Target: eukaryotic translation initiation factor 5A (eIF5A), from Spirotrichea.

Target sequence: MEDDEYQFETGDAGSGGIEKVSAGSLKKGDLVMIKGHPCKVVSFSTAKTGKHGSAKAMVTGIDIFSSNKYECTFSTGDNVDAPLMKRQEFTLINIEDDGYVSLMNDAGDVKEDLKLPEDEWLKDVADKIREIFTEGKKECLVAVVSAMGNEKIISVKEGKDV

Starting binder, a 72-residue minibinder: SEERRFFRRMIEAGKVQAVREFKEAVDNDEPIDFDALSEEEQEDFRDRLEFVLDVVGDFTEEEAERMRRRIQ

In silico complex, binder last:
């Protein structure tokens, strides 16, 4: 006797959502959990082990938050976790001395729970954000990526003249 | 050879900077000596390029296609 459907809620998982997919259905650009990390698939190949062996899916992904590479081999029939990723753009309206930022969406809501990225792979992004904001001639537009309950500023661009 | 050393260092660091520097070289039609990289390094840069194009999203489709064509 088993409960085969613990979660009957709709697929409304929000930014922390996750889906089950077949490993054999993965392709470049898909999201997949590898070793506990939400990764973007950058390499995918299949191979059979021996003449009659089951097909294997060899997957390489890059963690969307750390930029570290992870590799994993699945059987193509395995179910794997596909995290839901959201990307949202905001206007930067303030940078505090401790690195926390104030971000405003199109509706005027203000988000203040993020810092400028401190990761080495995003140093150029953080530097560009400070440059645009300090100069004060153009809007500073940032993008925030979220998945699995985690969030990070990952890009910056100039907007309209201020 | 200075271009090869700079490019290699940026790839090894995995930085968004490497992709941005590459885009500048593509936009300016500058030579890029991919043959100076090992096959593993070339594949890693292709992987990093696709990651940055997909996740960072700073680039138009035309810009992305120009960069992809340059490393084929």
């Amino acid at each position: 006797m088993e409960d085969d459907e613990y979660q009957f809620e709709t697929g409304d998982a929000g930014s922390g959502g996750i889906e089950k997919v077949s490993a054999g259905s993965l392709k470049k650009g898909d999201l997949v959990m590898i070793k506990g990390h939400p990764c973007k698939v950058v390499s995918f190949s299949t191979a059979k082990t021996g003449k009659h062996g089951s097909a294997k899916a060899m997957v390489t992904g890059i963690d969307i938050f750390s930029s570290n590479k992870y590799e994993c081999t699945f059987s193509t029939g395995d179910n794997v976790d596909a995290p839901l990723m959201k990307r949202q753009e905001f206007t930067l309206i303030n940078i505090e001395d401790d690195g926390y930022v104030s971000l405003m969406n199109d509706a005027g809501d203000v988000k203040e729970d993020l810092k400028l990225p401190e990761d080495e792979w995003l140093k150029d992004v953080a530097d560009k954000i400070r440059e645009i904001f300090t100069e004060g001639k153009k809007e500073c537009l940032v993008a925030v990526v979220s998945a699995m309950g985690n969030e990070k500023i990952i890009s910056v661009k100039e907007g309209k003249d201020v | 050879s200075e271009e090869r050393r700079f490019f290699r260092r940026m790839i090894e660091a995995g930085k968004v900077q490497a992709v941005r520097e590459f885009k500048e070289a593509v936009d300016n039609d500058e030579p890029i000596d991919f043959d100076a990289l090992s096959e593993e390094e070339q594949e890693d840069f292709r992987d990093r390029l696709e990651f940055v194009l997909d996740v960072v999203g700073d680039f138009t489709e035309e810009e992305a296609e120009r960069m992809r064509r340059r490393i084929q």

The structures and outcomes below were all computed; no binding was measured.

## Mutant 1: D47F

The first swap replaced Asp47, in the binder's third helix, with phenylalanine. In the template, here the starting design, Asp47 lay against the target's Val42 and Lys69 and formed a salt bridge with that lysine. The calculation disfavored the swap, and the template stayed as it was. Phe47 reached Val42, Ser43 and Thr60 but had no contact with Lys69. The likely reason is charge: a neutral ring cannot replace an acid's pairing with lysine, even when it covers more of the surface.

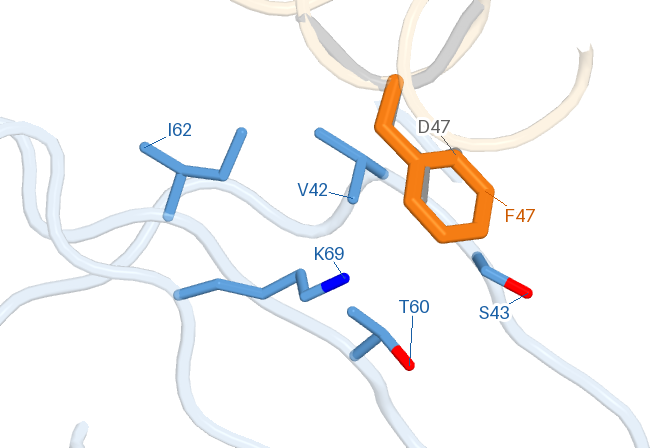
D47F, with the old side chain in gray, the new one in orange and the target's Val42, Ser43, Thr60, Ile62 and Lys69 in blue. In every panel, a dashed line is a polar contact in that particular model; the text counts only contacts that most of the models share.

## Mutant 2: F51P

Phe51, one turn further along the same helix, became proline. The phenylalanine had packed against the target's Lys40, Ile62, Asp63, Ile64 and Trp121. Predicted affinity was far lower, and the template was kept. The model gave no placement of Pro51 reliable enough to read contacts from. Proline fits poorly inside a helix and is much smaller than phenylalanine, so the swap probably cost both helix shape and buried surface.

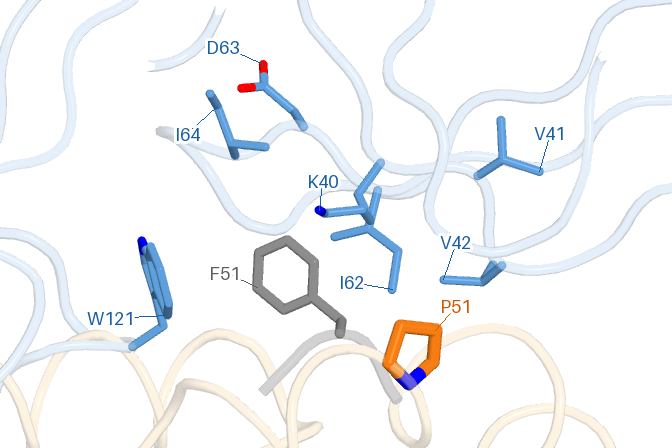
F51P laid onto the earlier design's pose, beside the target's Lys40, Val41, Val42, Ile62, Asp63, Ile64 and Trp121.

## Mutant 3: V16I, V55L, D58G

Three swaps came together. Val16, at the start of helix 2, only grazed the target's Trp121; Val55, in helix 3, packed on Lys40; Asp58, in the loop that follows, hydrogen-bonded to Ser155. Modelled binding was essentially unchanged, so the template stood. Ile16 now packed on Trp121, and Leu55 on Ile64 and Val145, while Gly58 kept no steady contact. The larger greasy side chains may have offset the lost hydrogen bond, but the trio cannot show how each swap fared alone.

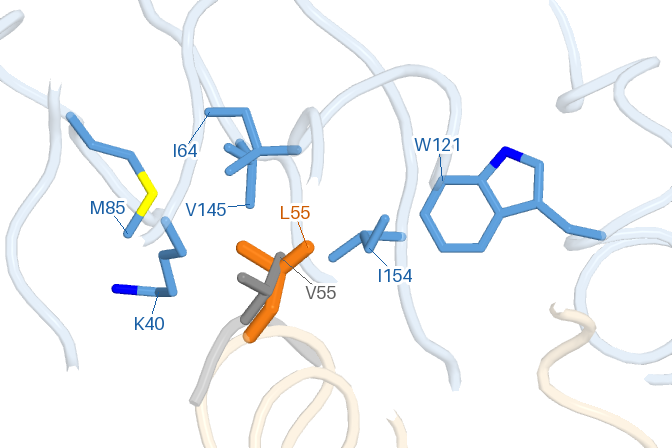
V55L among the target's Lys40, Ile64, Met85, Trp121, Val145 and Ile154.

## Mutant 4: V16S, D47E, V55F

The same template received another trio. Val16 was still only near Trp121, Asp47 held its salt bridge with Lys69, and Val55 packed on Lys40. Together these swaps were predicted to be harmful, and none was carried forward. Ser16 hydrogen-bonded to the target's Asp124, Glu47 kept the salt bridge, and Phe55 spread over Lys40, Ile64, Met85, Val145 and Ile154. The binder's Arg20 also paired with Asp124. On paper the contacts grew, so they do not explain the result, and the blame cannot be assigned to one swap.

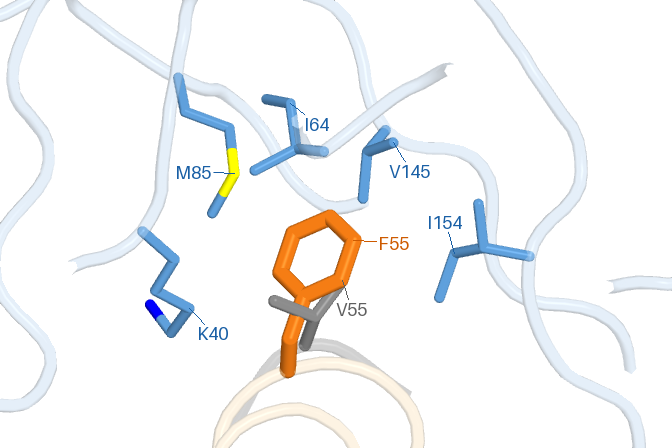
V55F against the target's Lys40, Ile64, Met85, Val145 and Ile154.

## Mutant 5: F51N

Phe51 was changed again, this time to asparagine, putting a small polar side chain where the ring had packed on Lys40, Ile62, Asp63, Ile64 and Trp121. The modelled interface deteriorated badly, and the template was retained. Asn51 had no dependable position in the model. A plausible reason is polarity: an amide gains little beside isoleucines and a tryptophan, and it is too small to fill the ring's space.

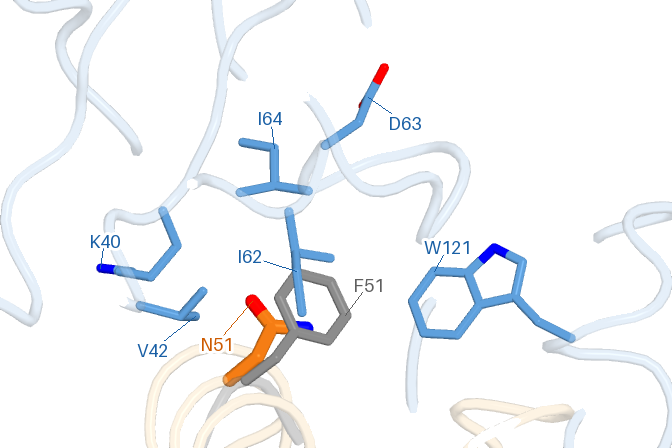
F51N near the target's Lys40, Val42, Ile62, Asp63, Ile64 and Trp121.

## Mutant 6: F51Y

Tyrosine at position 51 kept the aromatic ring and added a hydroxyl. The starting point was the same phenylalanine, packed on Lys40, Ile62, Asp63, Ile64 and Trp121. Predicted binding was weaker, though the drop was smaller than with proline or asparagine, and the template did not change. Tyr51 still packed on Ile62, Ile64 and Trp121, and its side chain hydrogen-bonded to the backbone of Ile64. Packing on Lys40 and Asp63 was gone. The hydroxyl probably cost more in this largely greasy setting than its hydrogen bond returned.

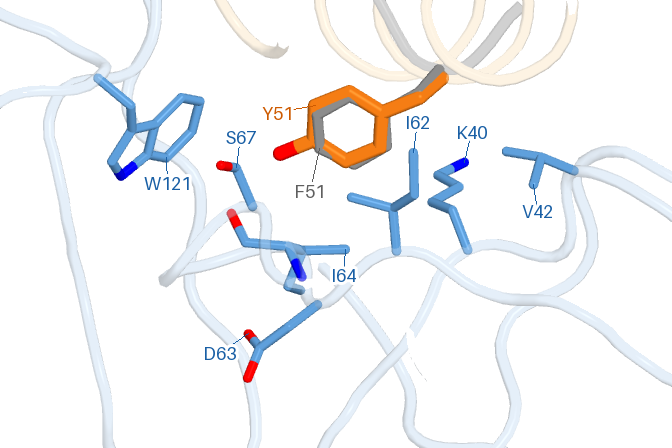
F51Y with the target's Lys40, Val42, Ile62, Asp63, Ile64, Ser67 and Trp121.

## Mutant 7: R48Y

Arg48, in helix 3, was swapped for tyrosine. The arginine had packed on the target's Ile62, and its side chain had hydrogen-bonded to the backbone of Ser67. The calculation favored this mutant, which became the new template. Tyr48 kept both interactions and also packed on Ser67 and Lys69. An aromatic ring suits Ile62 well, and losing a positive charge close to Lys69 may have helped too.

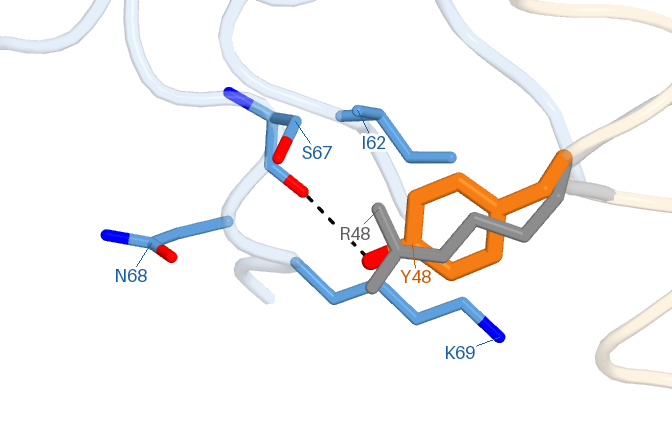
R48Y with the target's Ile62, Ser67, Asn68 and Lys69.

## Mutant 8: V55M

On the Tyr48 template, Val55 became methionine. The valine had only light contact with Lys40, Ile64, Arg87, Val145 and Ile154. The swap was predicted to be harmless but no gain, so Val55 stayed. Met55 packed on Lys40, Ile64, Met85 and Val145, and the binder's Asp54 formed a salt bridge with Lys40. Elsewhere, Gln17 lost its contacts with Asp124, and Tyr48 its packing on Ser67. Those losses may have cancelled what the longer side chain gained.

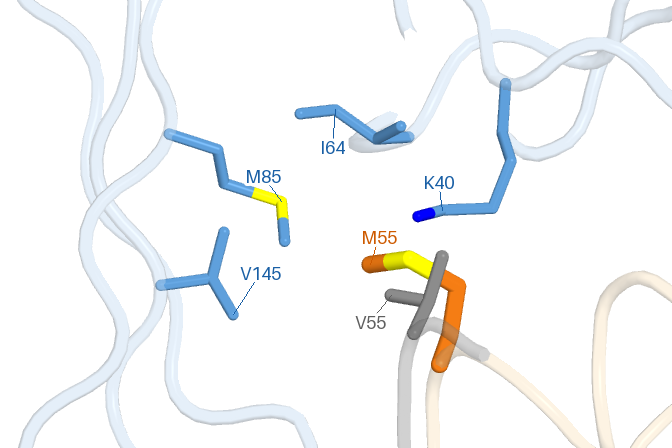
V55M beside the target's Lys40, Ile64, Met85 and Val145.

## Mutant 9: D47V

Asp47 was tested once more, now as valine. It still packed on Val42 and Lys69 and held the salt bridge with Lys69. Predicted affinity fell sharply, and the swap was dropped. Val47 touched Val42 and Ile62, a reasonable greasy pairing, but had nothing to offer the lysine. As with phenylalanine here, the lost charge pairing is the likeliest reason.

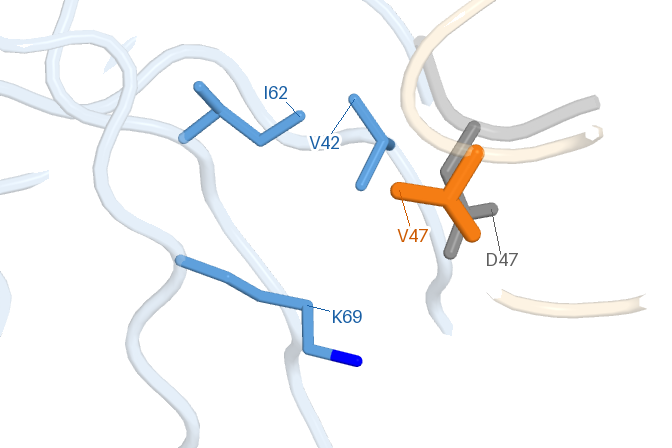
D47V with the target's Val42, Ile62 and Lys69.

## Mutant 10: D58R

This swap reversed the charge of loop residue Asp58, which had a salt bridge with the target's Arg87 and a hydrogen bond to Ser155. Predicted binding held level, and the template was left alone. Arg58 sat close to two like charges, Arg87 and Lys157, but formed a salt bridge with Glu89. The target offers both charges around this loop, so one pairing was probably traded for another.

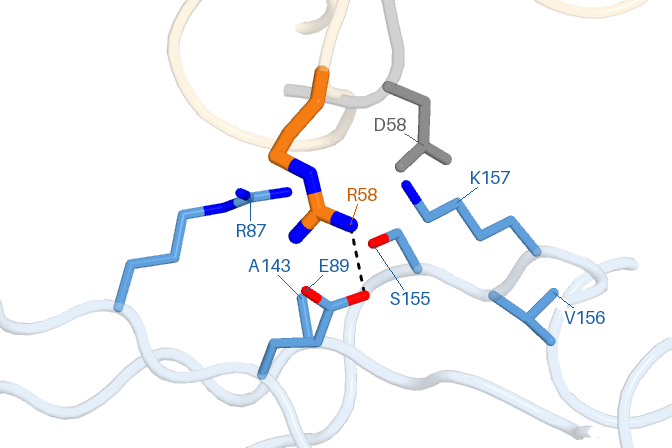
D58R among the target's Arg87, Glu89, Ala143, Ser155, Val156 and Lys157.

## Mutant 11: F51I

Isoleucine replaced Phe51, keeping the position greasy but removing the ring. On this template the phenylalanine packed on Ile62, Asp63, Ile64, Ser67 and Trp121. The swap was strongly disfavored by the calculation, and Phe51 remained. No trustworthy placement emerged for Ile51. Greasiness alone was evidently not enough in the model; the likely shortfall is the size and flat aromatic face of the lost ring.

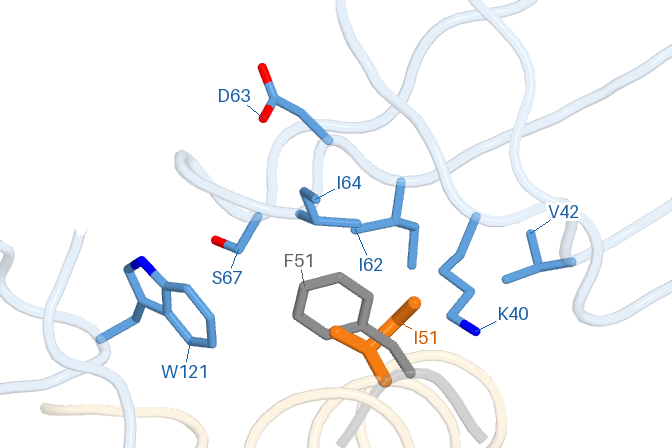
F51I near the target's Lys40, Val42, Ile62, Asp63, Ile64, Ser67 and Trp121.

## Mutant 12: A13G, K15G, D27E

Two swaps fell in the loop before helix 2 and one within that helix. Ala13 lay near the target's Glu120 and Trp121 with little real contact, Lys15 packed on Ser67, and Asp27 had no steady contact. The trio was predicted to be harmful, and the template was unchanged. Gly13 gained a backbone-to-backbone hydrogen bond with Trp121, but Gly15 made only slight contact there, and Glu27 still touched nothing steadily. Gln17, Asp47 and Tyr48 each lost a contact. Two neighboring glycines may have left the loop too flexible, though the trio does not isolate that.

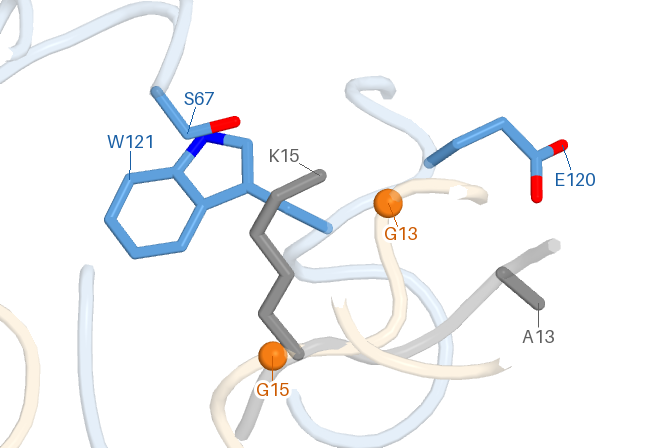
A13G and K15G with the target's Ser67, Glu120 and Trp121.

## Mutant 13: A13G, K15S, V52L

A13G returned, now with serine at position 15 and leucine at position 52 in helix 3. As before, Ala13 had little contact and Lys15 packed on Ser67; Val52 had no steady contact. The modelled interface improved, and all three swaps passed into the new template. Gly13's backbone hydrogen-bonded to Ser67, Ser15 came near Trp121 and Asp124, and Leu52 brushed Trp121. The binder's Arg20 side chain hydrogen-bonded to the backbone of Val156, and Val55's backbone to Arg87. The gain belongs to the group, since no swap was tested alone.

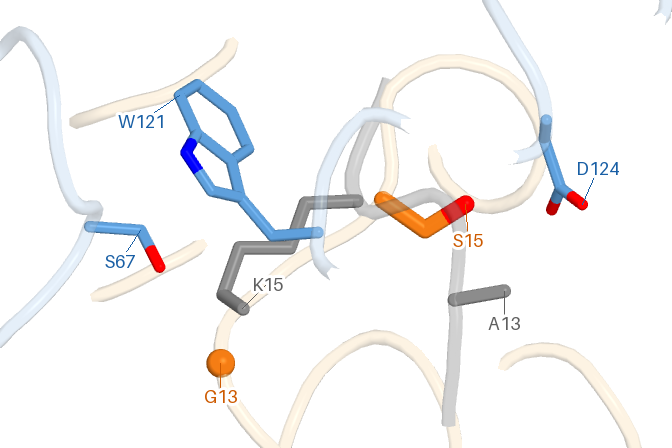
A13G and K15S, with the old binder laid onto the new pose, near the target's Ser67, Trp121 and Asp124.

## Mutant 14: G13L

The new glycine at position 13, whose backbone hydrogen-bonded to Ser67, was changed to leucine. Predicted binding was weaker, so the glycine stayed. Leu13 kept that hydrogen bond and added packing on Glu120. A greasy side chain against a charged one is a poor match, which may explain the loss.

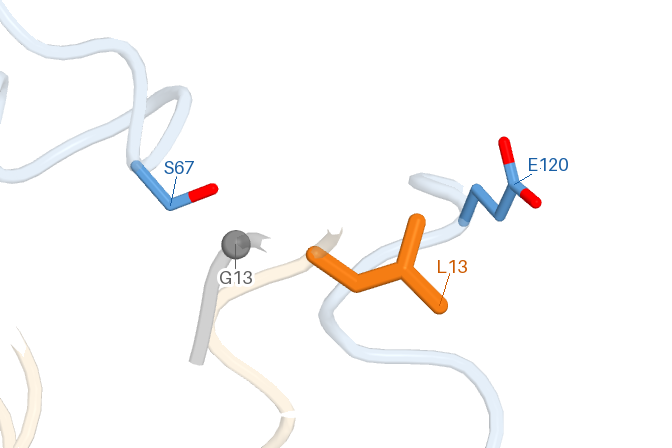
G13L with the target's Ser67 and Glu120.

## Mutant 15: D54R

Asp54, in helix 3, packed on the target's Lys40 before arginine took its place. The calculation judged this swap severely harmful, and it was not kept. Arg54 had no reliable position in the model. Putting a positive charge where an acid had faced a lysine probably created repulsion.

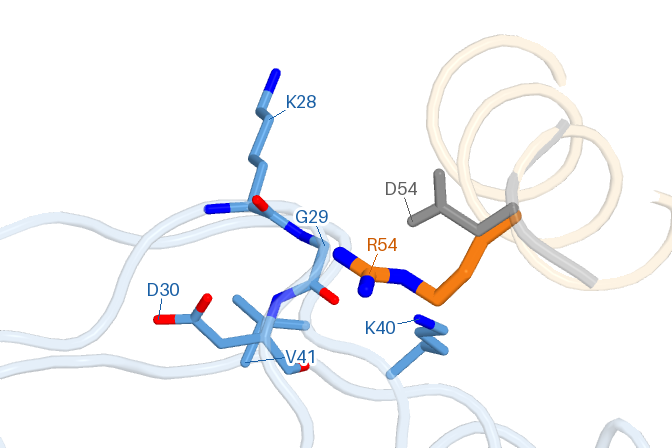
D54R laid onto the earlier design's pose, near the target's Lys28, Gly29, Asp30, Lys40 and Val41.

## Mutant 16: V55M

This repeated an earlier swap on the newer template, where Val55 packed on Ile154 and its backbone hydrogen-bonded to Arg87. This time predicted affinity was higher, and Met55 entered the template. It packed on Lys40, Ile64 and Val145 and kept the backbone hydrogen bond. The longer, flexible, greasy side chain probably fills this patch better. Unlike the first attempt, no contacts were lost elsewhere, which may be why the gain now showed.

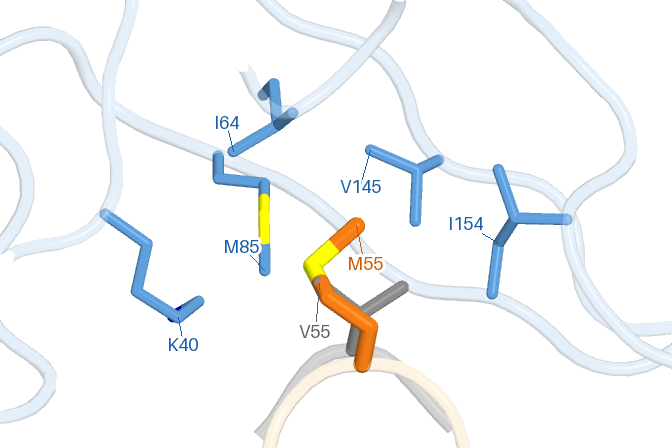
V55M with the target's Lys40, Ile64, Met85, Val145 and Ile154.

## Mutant 17: G13R

Gly13, still bonded through its backbone to Ser67, was swapped for arginine. The mutant was disfavored, and the template kept its glycine. Arg13 retained the hydrogen bond, formed a salt bridge with Glu120 and packed on Trp121. These contacts look favorable and do not explain the loss. Since leucine also failed to help, bulk at this position may itself be the problem.

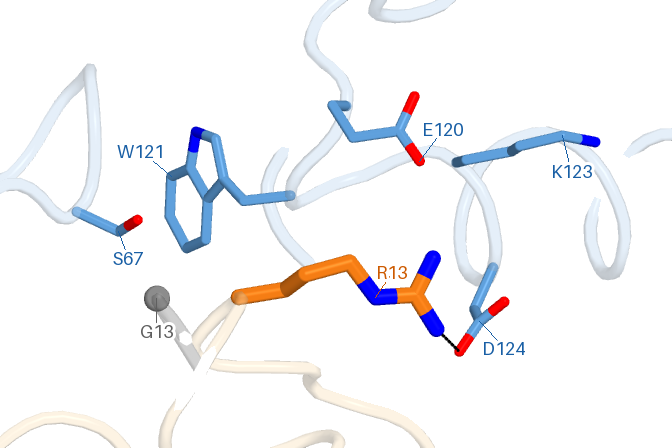
G13R with the target's Ser67, Glu120, Trp121, Lys123 and Asp124.

## Mutant 18: E50K

Glu50, in helix 3, packed on the target's Val42 and was replaced by lysine. Predicted binding was far weaker, and Glu50 was retained. Lys50 still packed on Val42, and Met55 gained contact with Met85, so the contacts do not account for so large a drop. One possibility is that reversing the charge is costly on a helix facing a lysine-rich surface.

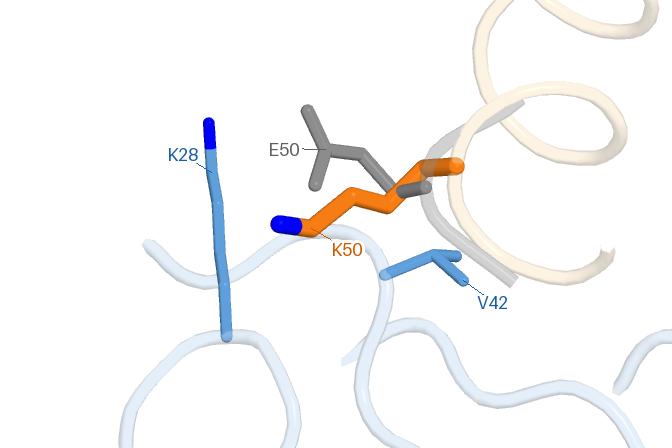
E50K with the target's Lys28 and Val42.

## The final design

The best design was therefore the template from the second V55M mutant. It carries A13G, K15S, R48Y, V52L and V55M, and its predicted binding is far stronger than the starting design's.

Final sequence: SEERRFFRRMIEGGSVQAVREFKEAVDNDEPIDFDALSEEEQEDFRDYLEFLLDMVGDFTEEEAERMRRRIQ

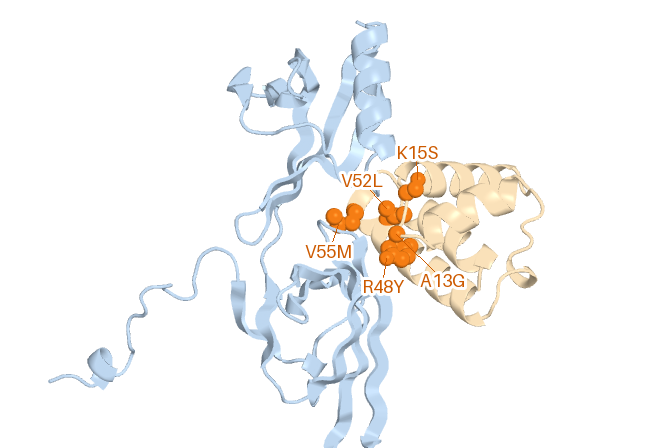
The whole final complex, with eIF5A in pale blue, the binder in pale orange and the side chains that differ from the start as orange spheres.

## What this target wants from a binder

The predictions favor a third helix that carries most of the interface. At its center, position 51 wants phenylalanine, set among the target's Ile62, Ile64 and Trp121. Tyrosine was a partial substitute, while isoleucine, asparagine and proline were far worse.

Around that ring, acids suit the target's lysines. Asp47 pairs with Lys69, and neither greasy replacement made up for its loss; glutamate was tried only in a losing group, so its own effect is unknown. Asp54, against Lys40, should not become arginine, nor Glu50 lysine.

Position 48 favors tyrosine over arginine, beside Ile62 and Ser67. Position 55 suits a flexible, greasy side chain such as methionine near Ile64 and Val145, though its benefit depended on the rest of the design.

In the loop before helix 2, glycine at position 13 is preferred to leucine or arginine. Its advantage over the original alanine was never isolated, and neither were the effects of Ser15 and Leu52. Position 58 looks tolerant: aspartate and arginine scored alike, and glycine did no net harm within a group.

Above all, the predictions warn against judging a swap by added contacts alone. Several mutants touched more of eIF5A and still fared worse.